Antibody variants against a bacterial DUF86 protein

A tryptophan near the N terminus is the most distinctive residue of this site on a bacterial DUF86 domain-containing protein. It belongs to a surface of helices and loops that mixes hydrophobic side chains with charged ones.

The target sequence is: MDWPLIEQKLESLRRSIFRVKEKCPETAAGLAADYDAQDILSLNLTRAVQMCVDIGAHLVSDSKFPPPGTMGKTFDILCDVGIISADLAGRMKKAVGFRNIAVHNYESINWAIVFAIATTHIRDFEEFARAVSRLSDTH

The binder is an antibody Fv, starting from: VH: QVQLVQSGAEVKKPGASVKVSCKASGYSLDMSNIHWVRQAPGQGLEWMGRINPKYFIIKYAPRLQDRVTMTRDTSTSTVYMELSSLRSEDTAVYYCARIAYSRPDDYWGQGTTVTVSS VL: DVVMTQSPLSLPVTLGQPASISCKSSQSLLLSDGNNALHWFQQRPGQSPRRLIYKASNRGSGVPDRFSGSGSGTDFTLKISRVEAEDVGVYYCMQLRPDYSTFGQGTRLEIK

Here is the predicted structure of the unmutated complex.
């Protein structure tokens, strides 16, 4: 297990969370009308999801489990081993759905949903970071 | 093939402790949760707790948490369940099992009979 | 505590006929991803348990397709479409979460 690499990715994740909070407009309508905020939020939310997936993949790669076939299966494995709760795993899998749209079909992004992620569901990324940080602190 | 092999039968007096081992062979324990489940004679299954031996993440059933201790030895792919302050009601077959929430496979040990009698 | 209640507790069936077992949870088992944290186990006489169904409706490895699970939230059902002699045993539902798990009291399936 490369704990220094995990800590580096956790720091990257925290910076992306901070940028989203810092640059998120006051309303969903404000986001829908602000192309610069749209770019900043989509980039940093995509990075946040990717960091969570990368951390999870690194944690599970040190095992005899079959590699996850999808990004979402990484979170199922983390739930199975008890690193994250089942509710958090479910919410993280939904965040992968957003990342896939943002990467592959940007014009289909619903900015009201992005606003909800950036304001209400940003706590899911923070909860994930705390779960991994607690695990890293004991190793 | 994955196998979970448990230690042999035990006879104990009330007030004693018992430590049951569960050794994995064929695969590493490193990412697997190992559950402990007991069954008193003629009774149903009772979940006692689980351990992830790689991350040392343990959860105990609330009714047993004051008397049960789970440990591991990763070098031998073995997990242990210790039950203290034994009572006659603790007479049961004790199983270890690899059970995952999201994966289709499960593996069970053969069971360890623990008899608590005066 | 999450209490799991099975019915019936005893289920005599005729070979080749269907069987149905109910499991009710004192709390919802529906998770945020739309899956239910409910599993079904079989224990044949003299054997260790094995899992038949995970996440309410998914068959475990090597489980015959005559076994099916359904339900959501608090109400769940295990069905056997055509009972065979090897199906004799006790069936348990279990809520399985990372934090805490409990079994139902069991349903004994017997051949008439």
């Amino acid at each position: 297990m490369d704990w220094p690499l995990i800590e580096q990715k956790l720091e990257s994740l925290r910076r992306s969370i901070f940028r989203v909070k810092e640059k998120c407009p006051e309303t969903a309508a404000g986001l829908a009308a602000d192309y610069d905020a749209q770019d900043i939020l989509s980039l940093n939310l995509t990075r946040a999801v990717q960091m969570c997936v990368d951390i999870g993949a690194h944690l599970v790669s040190d095992s005899k489990f079959p590699p996850p076939g999808t990004m979402g299966k990484t979170f199922d494995i983390l739930c199975d081993v008890g690193i994250i709760s089942a509710d958090l795993a479910g919410r993280m899998k939904k965040a992968v759905g957003f990342r896939n749209i943002a990467v592959h079909n940007y014009e289909s992004i619903n900015w009201a949903i992005v606003f909800a992620i950036a304001t209400t569901h940003i706590r899911d990324f923070e909860e994930f970071a705390r779960a991994v940080s607690r695990l890293s602190d004991t190793h | 093939q994955v196998q979970l092999v448990q230690s042999g039968a035990e006879v104990k007096k009330p007030g004693a402790s018992v430590k049951v081992s569960c050794k994995a062979s064929g695969y590493s324990l490193d990412m697997s949760n190992i559950h402990w489940v007991r069954q008193a004679p003629g009774q149903g299954l009772e979940w006692m707790g689980r351990i992830n031996p790689k991350y040392f993440i343990i959860k105990y059933a609330p009714r047993l948490q004051d008397r049960v201790t789970m440990t591991r030895d990763t070098s031998t792919s073995t997990v242990y369940m210790e039950l203290s302050s034994l009572r006659s009601e603790d007479t049961a077959v004790y199983y270890c099992a690899r059970i995952a929430y999201s994966r289709p496979d499960d593996y069970w040990g053969q069971g360890t009979t623990v008899t608590v009698s005066s | 505590d999450v209490v799991m209640t099975q019915s019936p507790l005893s289920l005599p069936v005729t070979l080749g006929q269907p069987a149905s077992i109910s499991c009710k949870s004192s709390q919802s088992l529906l998770l945020s991803d739309g899956n239910n944290a409910l599993h079904w186990f079989q224990q044949r006489p003299g054997q260790s348990p094995r899992r038949l169904i995970y996440k309410a409706s998914n068959r475990g490895s090597g489980v015959p397709d005559r076994f099916s699970g359904s339900g959501s939230g608090t109400d769940f059902t295990l069905k056997i479409s055509r009972v065979e002699a090897e199906d004799v045993g006790v069936y348990y539902c279990m809520q399985l979460r990372p934090d805490y798990s409990t079994f139902g009291q069991g349903t004994r399936l017997e051949i008439k």

Binder residues carry H: or L: for the heavy or light chain, target residues have no prefix, and numbering is sequential along each chain. All structures and changes in binding described here are computed, not measured in the lab.

The first variant makes L:S32G in CDR-L1. The starting design cannot be placed reliably on the target, so the serine's contacts are unknown. The variant is more likely to bind, by the model, and becomes the running best. The glycine backbone hydrogen-bonds to D87, perhaps because the loop can now adopt a shape that serine disfavors.

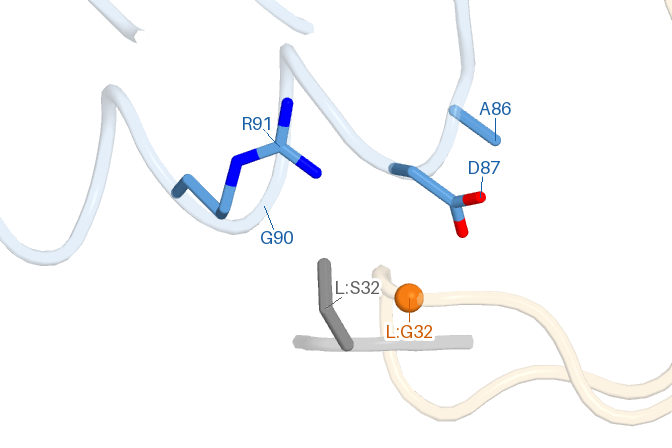
L:S32G near A86, D87, G90 and R91, with the old side chain in gray, the new in orange and target residues in blue. Dashes in these pictures mark polar contacts in a single prediction; the text counts only contacts that most of the models share.

Next door, L:D33Y replaces an aspartate that only grazes A86 and G90. The edit is predicted to destabilize the complex greatly and is dropped. No reliable pose remains to explain this, though a large neutral ring may fit poorly against a helix bearing K93 and K94.

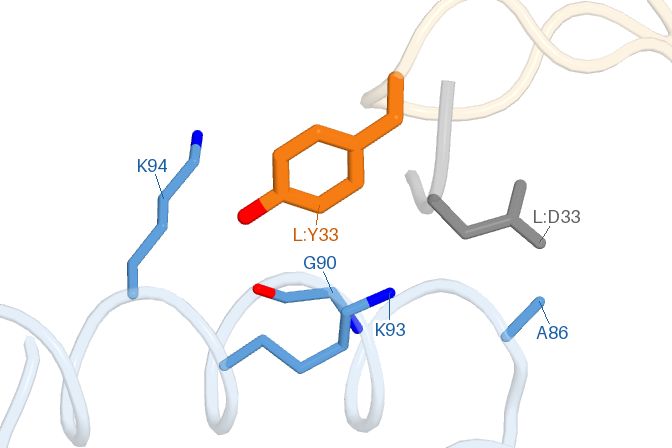
L:D33Y laid onto the earlier design's pose, beside A86, G90, K93 and K94.

In CDR-H2, H:Y55L changes a tyrosine that lies against V81, I83 and L135 and hydrogen-bonds to the L59 backbone. By the model, this variant is far less likely to bind, so the tyrosine stays. The Fv's placement becomes uncertain. Leucine is hydrophobic too, but probably cannot make up for the ring's reach and its hydroxyl.

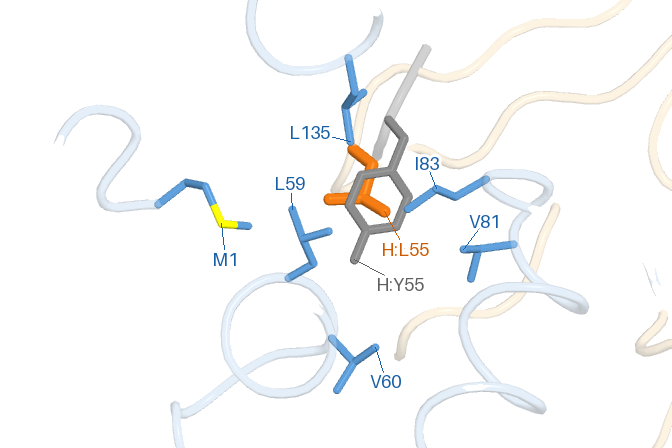
H:Y55L among M1, L59, V60, V81, I83 and L135.

The next variant combines H:N33L in CDR-H1 with H:D106A in CDR-H3. The asparagine hydrogen-bonds to the D80 backbone, while the aspartate has no consistent contact with the target. Together the edits are predicted to stabilize the complex greatly, and both enter the running best.

H:L33 covers D80, V81 and G82, where a helix runs into a loop, and H:A106 still makes no consistent contact. H:N52 gains a hydrogen bond to the V81 backbone, H:I57 meets L135, and H:Y55 trades V81 for W3. The hydrogen bonds from H:D30 to K64 and from L:G32 to D87 disappear. Leucine may seat the heavy chain better, or removing the aspartate may help CDR-H3 near an acidic surface, but the two effects cannot be separated.

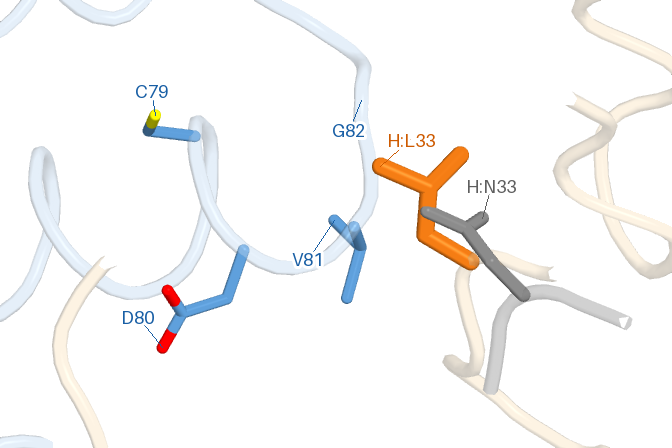
H:N33L beside C79, D80, V81 and G82.

In CDR-L3, L:P98Y replaces a proline that makes no lasting contact with the target. The resulting Fv is more likely to bind, by the model, and takes over as the running best. The tyrosine rests on D87, which L:L31 releases, and L:R97 gains a main-chain hydrogen bond with the A86 backbone. The benefit could come from the added packing or from freeing the loop of proline's constraint.

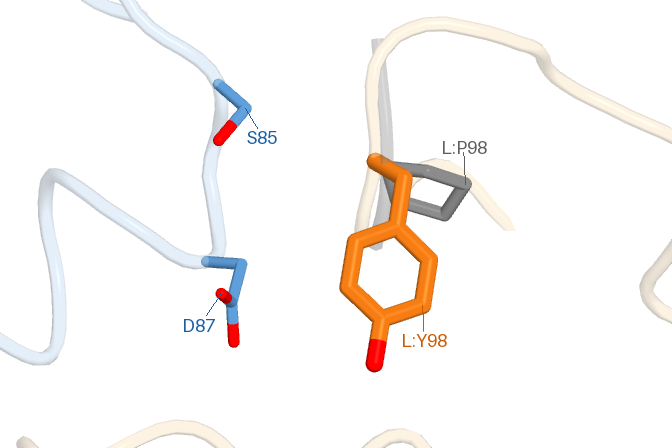
L:P98Y beside S85 and D87.

H:Y27F removes the hydroxyl from a CDR-H1 tyrosine that leans on K64. Predicted stability is about the same, and the running best keeps tyrosine. The phenylalanine has no persistent target contact, while H:R103 gains a salt bridge with D80. Either the K64 contact matters little or the new bridge offsets its loss.

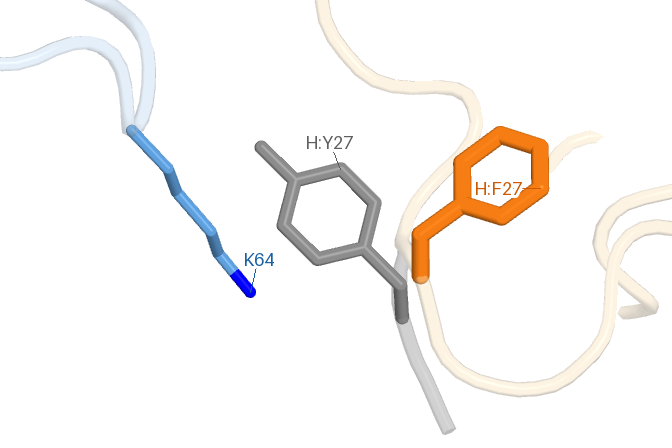
H:Y27F beside K64.

H:L33Y puts an aromatic ring in place of the leucine covering D80, V81 and G82. This is predicted to destabilize the complex, and leucine is retained. Tyrosine touches the same residues, H:M31 gains F65, and H:K54 bonds to the D62 backbone, but H:Y55 leaves W3 and H:R103 leaves D80. The larger side chain seems to shift the surrounding loops into a poorer fit.

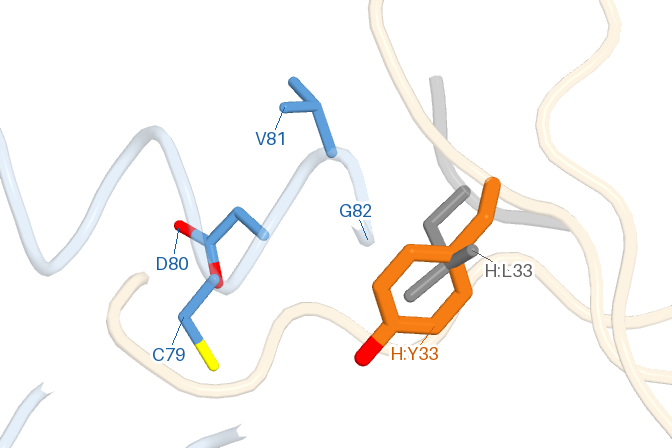
H:L33Y beside C79, D80, V81 and G82.

Back in CDR-L3, L:Y98L exchanges the tyrosine resting on D87 for leucine. By the model, binding is about as likely as before, so the running best stands. Leucine also lies against D87, and L:L31 regains its contact there. The ring and hydroxyl appear dispensable, which fits either simple packing or the removal of proline as the source of the earlier gain.

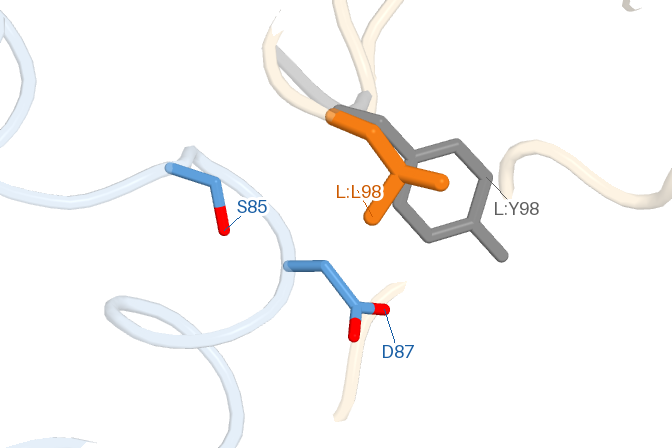
L:Y98L beside S85 and D87.

L:A37L enlarges a CDR-L1 alanine that just brushes A86. A large destabilization is predicted, and the edit is set aside. Leucine does pack against A86, and L:L31 reaches D87, but H:M31 loses V60, H:R103 loses D80, and H:Y55 loses its hydrogen bond to L59. Extra bulk here probably props the Fv away from its heavy-chain contacts.

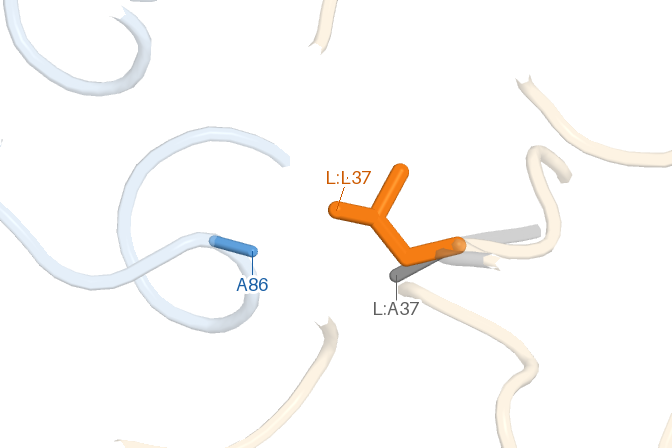
L:A37L beside A86.

L:L96N makes a CDR-L3 position polar, replacing another residue in glancing contact with A86. The complex is predicted to be about equally stable, and the edit is not carried forward. Asparagine likewise skims A86. L:K55 forms a salt bridge with D76 but also approaches the like-charged K93, while H:Y101 comes off C79 and A86 and H:R103 comes off D80. These gains and losses may roughly cancel.

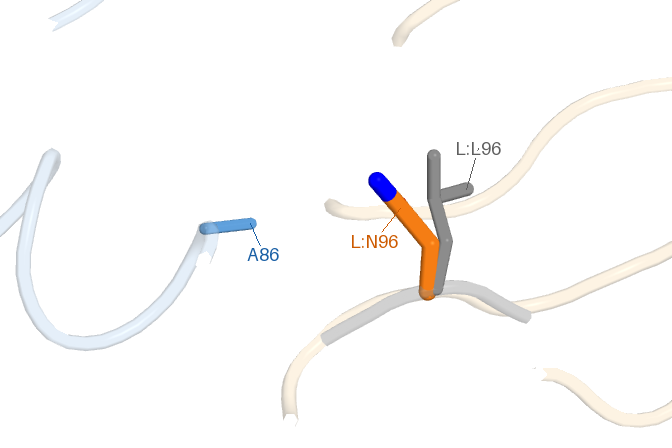
L:L96N beside A86.

H:K54E in CDR-H2 and L:L31F in CDR-L1 are tried together. The lysine lies along D62 and forms a salt bridge with it, and the leucine sits on A86. This variant is much less likely to bind, by the model, and neither edit is kept. There is no dependable pose to inspect. Glutamate could repel D62 and phenylalanine could crowd A86, but the loss cannot be assigned to either alone.

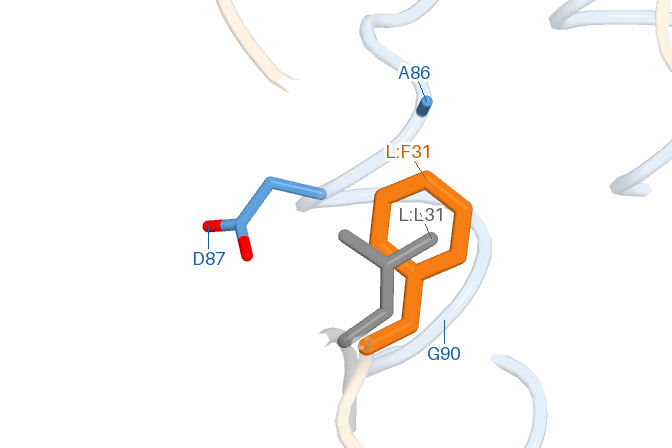
L:L31F near A86, D87 and G90.

H:N52W introduces tryptophan where a CDR-H2 asparagine hydrogen-bonds to the V81 backbone. The prediction is a less stable complex, so asparagine remains. The indole contacts V81 and I83, but H:K54 no longer packs against D62, and H:Y55 gives up I83 and its L59 hydrogen bond while picking up H139. The new hydrophobic contact apparently does not pay for the lost hydrogen bonds and displaced neighbors.

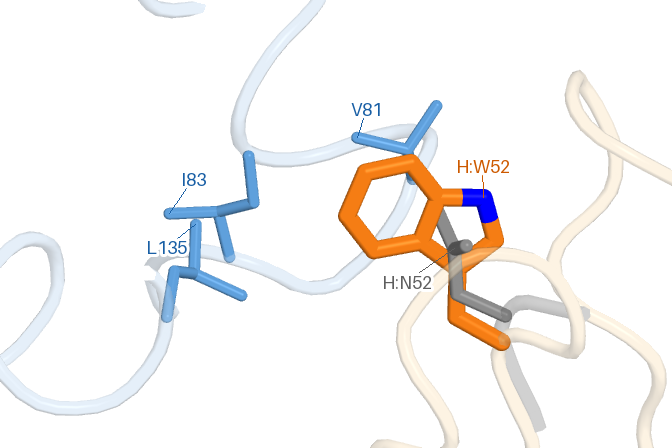
H:N52W near V81, I83 and L135.

H:R103E reverses the charge of a CDR-H3 arginine lying against F65 and D80. The modelled likelihood of binding hardly changes, and the running best keeps arginine. Glutamate ends up near the like-charged D80, and H:M31 loses V60. Both changes look unfavorable, so the contacts do not explain the tolerance.

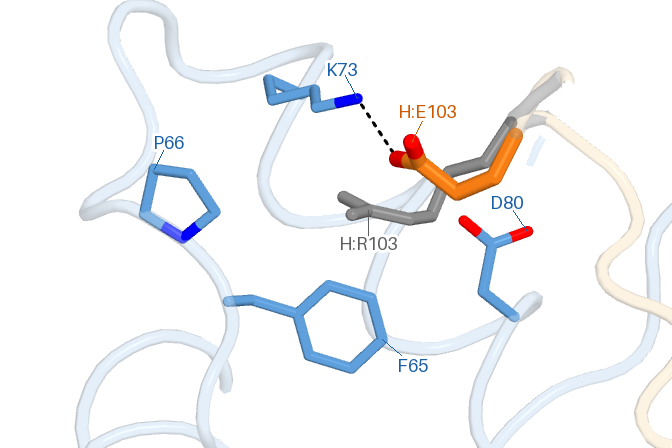
H:R103E near F65, P66, K73 and D80.

In CDR-H1, H:M31V shortens a methionine that touches V60, S63 and V81. Predicted stability is essentially unchanged, and methionine stays. Valine settles on the loop residues S63, K64 and F65, while H:K54 and H:Y55 each gain a hydrogen bond to D62, the lysine to its backbone. This alternative arrangement seems to serve about as well.

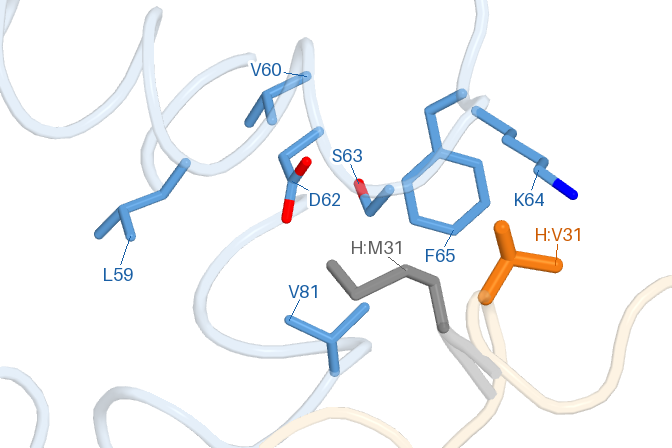
H:M31V among V60, D62, S63, K64, F65 and V81.

L:L31Y places a ring at the CDR-L1 position where leucine sits on A86. By the model, the Fv becomes far less likely to bind, and the edit is rejected. Tyrosine touches both A86 and D87, but the hydrogen bonds from L:R97 to A86 and from H:Y55 to L59 are lost, along with the contact between H:M31 and V60. As with L:A37L, bulk beside A86 appears to disturb distant parts of the interface.

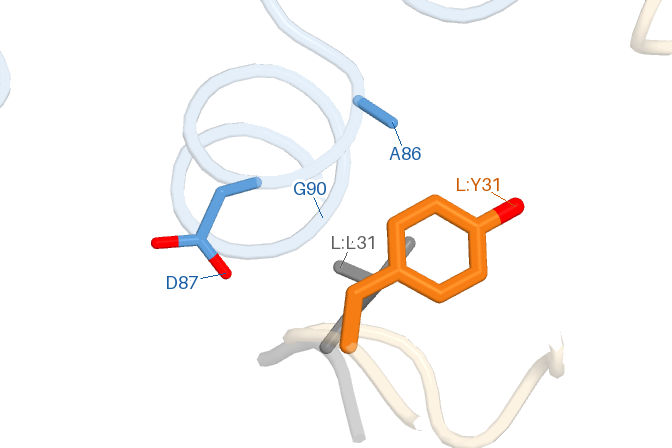
L:L31Y near A86, D87 and G90.

Another variant pairs H:Y55L with L:L31K. In the running best, the tyrosine contacts M1, W3, L59, I83 and L135 and hydrogen-bonds to the L59 backbone, while L:L31 rests on A86. The pair is predicted to destabilize the complex severely and is not adopted.

H:L55 retains W3, I83 and L135 and makes a backbone hydrogen bond to H139, but loses M1 and L59. L:K31 lies across A86 and G90, and the packing of H:M31 on V60 and H:K54 on D62 is lost. The earlier result for H:Y55L alone makes it a likely contributor, though the lysine's share is unknown.

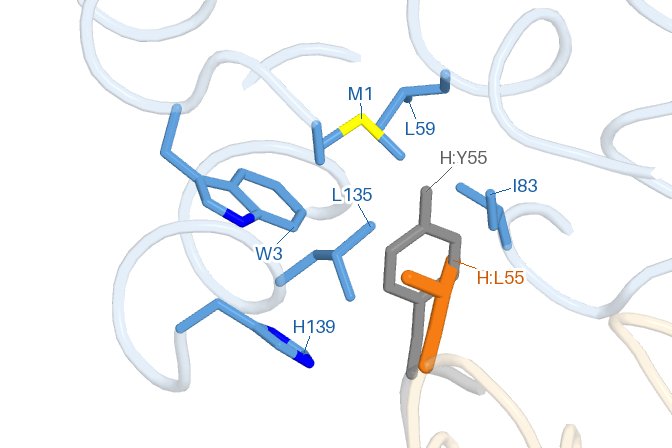
H:Y55L among M1, W3, L59, I83, L135 and H139.

The best design overall carries L:S32G, H:N33L, H:D106A and L:P98Y. It has a confidently modelled interface and is far more likely to bind than the start, by the model.

Its sequence is: VH: QVQLVQSGAEVKKPGASVKVSCKASGYSLDMSLIHWVRQAPGQGLEWMGRINPKYFIIKYAPRLQDRVTMTRDTSTSTVYMELSSLRSEDTAVYYCARIAYSRPDAYWGQGTTVTVSS VL: DVVMTQSPLSLPVTLGQPASISCKSSQSLLLGDGNNALHWFQQRPGQSPRRLIYKASNRGSGVPDRFSGSGSGTDFTLKISRVEAEDVGVYYCMQLRYDYSTFGQGTRLEIK

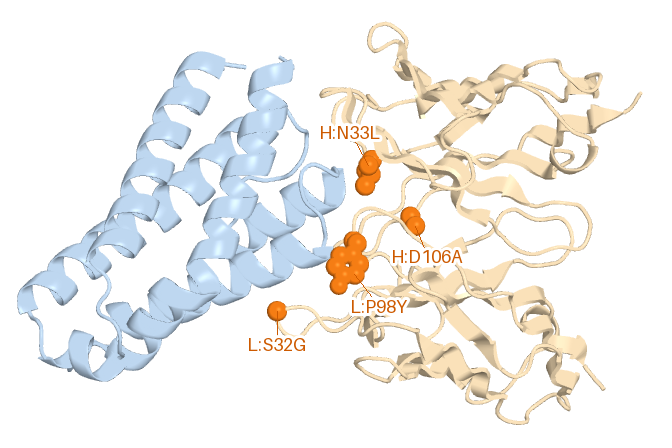
The whole final complex, with the target in pale blue, the binder in pale orange and side chains that differ from the start as orange spheres.

On the heavy chain, the predictions favor tyrosine at H:55, where it spans the hydrophobic patch around W3, I83 and L135 and bonds to the L59 backbone. Near V81 they prefer moderate size, with a hydrogen-bonding asparagine over tryptophan at H:52 and leucine over tyrosine at H:33. That leucine's advantage over asparagine is seen only together with H:D106A. H:K54 supplies a positive partner for D62, and H:Y101 and H:S102 hydrogen-bond to D80, although none of these three is tested alone.

On the light chain, the predictions favor a close fit to the helix running from A86 to K93. That means glycine at L:32, an aspartate at L:33 that pairs with K93 in the final model, and tyrosine or leucine at L:98 against D87, which also forms a salt bridge with L:R97. Positions H:27, H:31, H:103 and L:96 tolerate the edits tried. The changes to avoid are trading the H:55 tyrosine for leucine and adding bulk at L:31, L:33, L:37, H:33 or H:52, where a larger side chain often costs contacts elsewhere in the interface.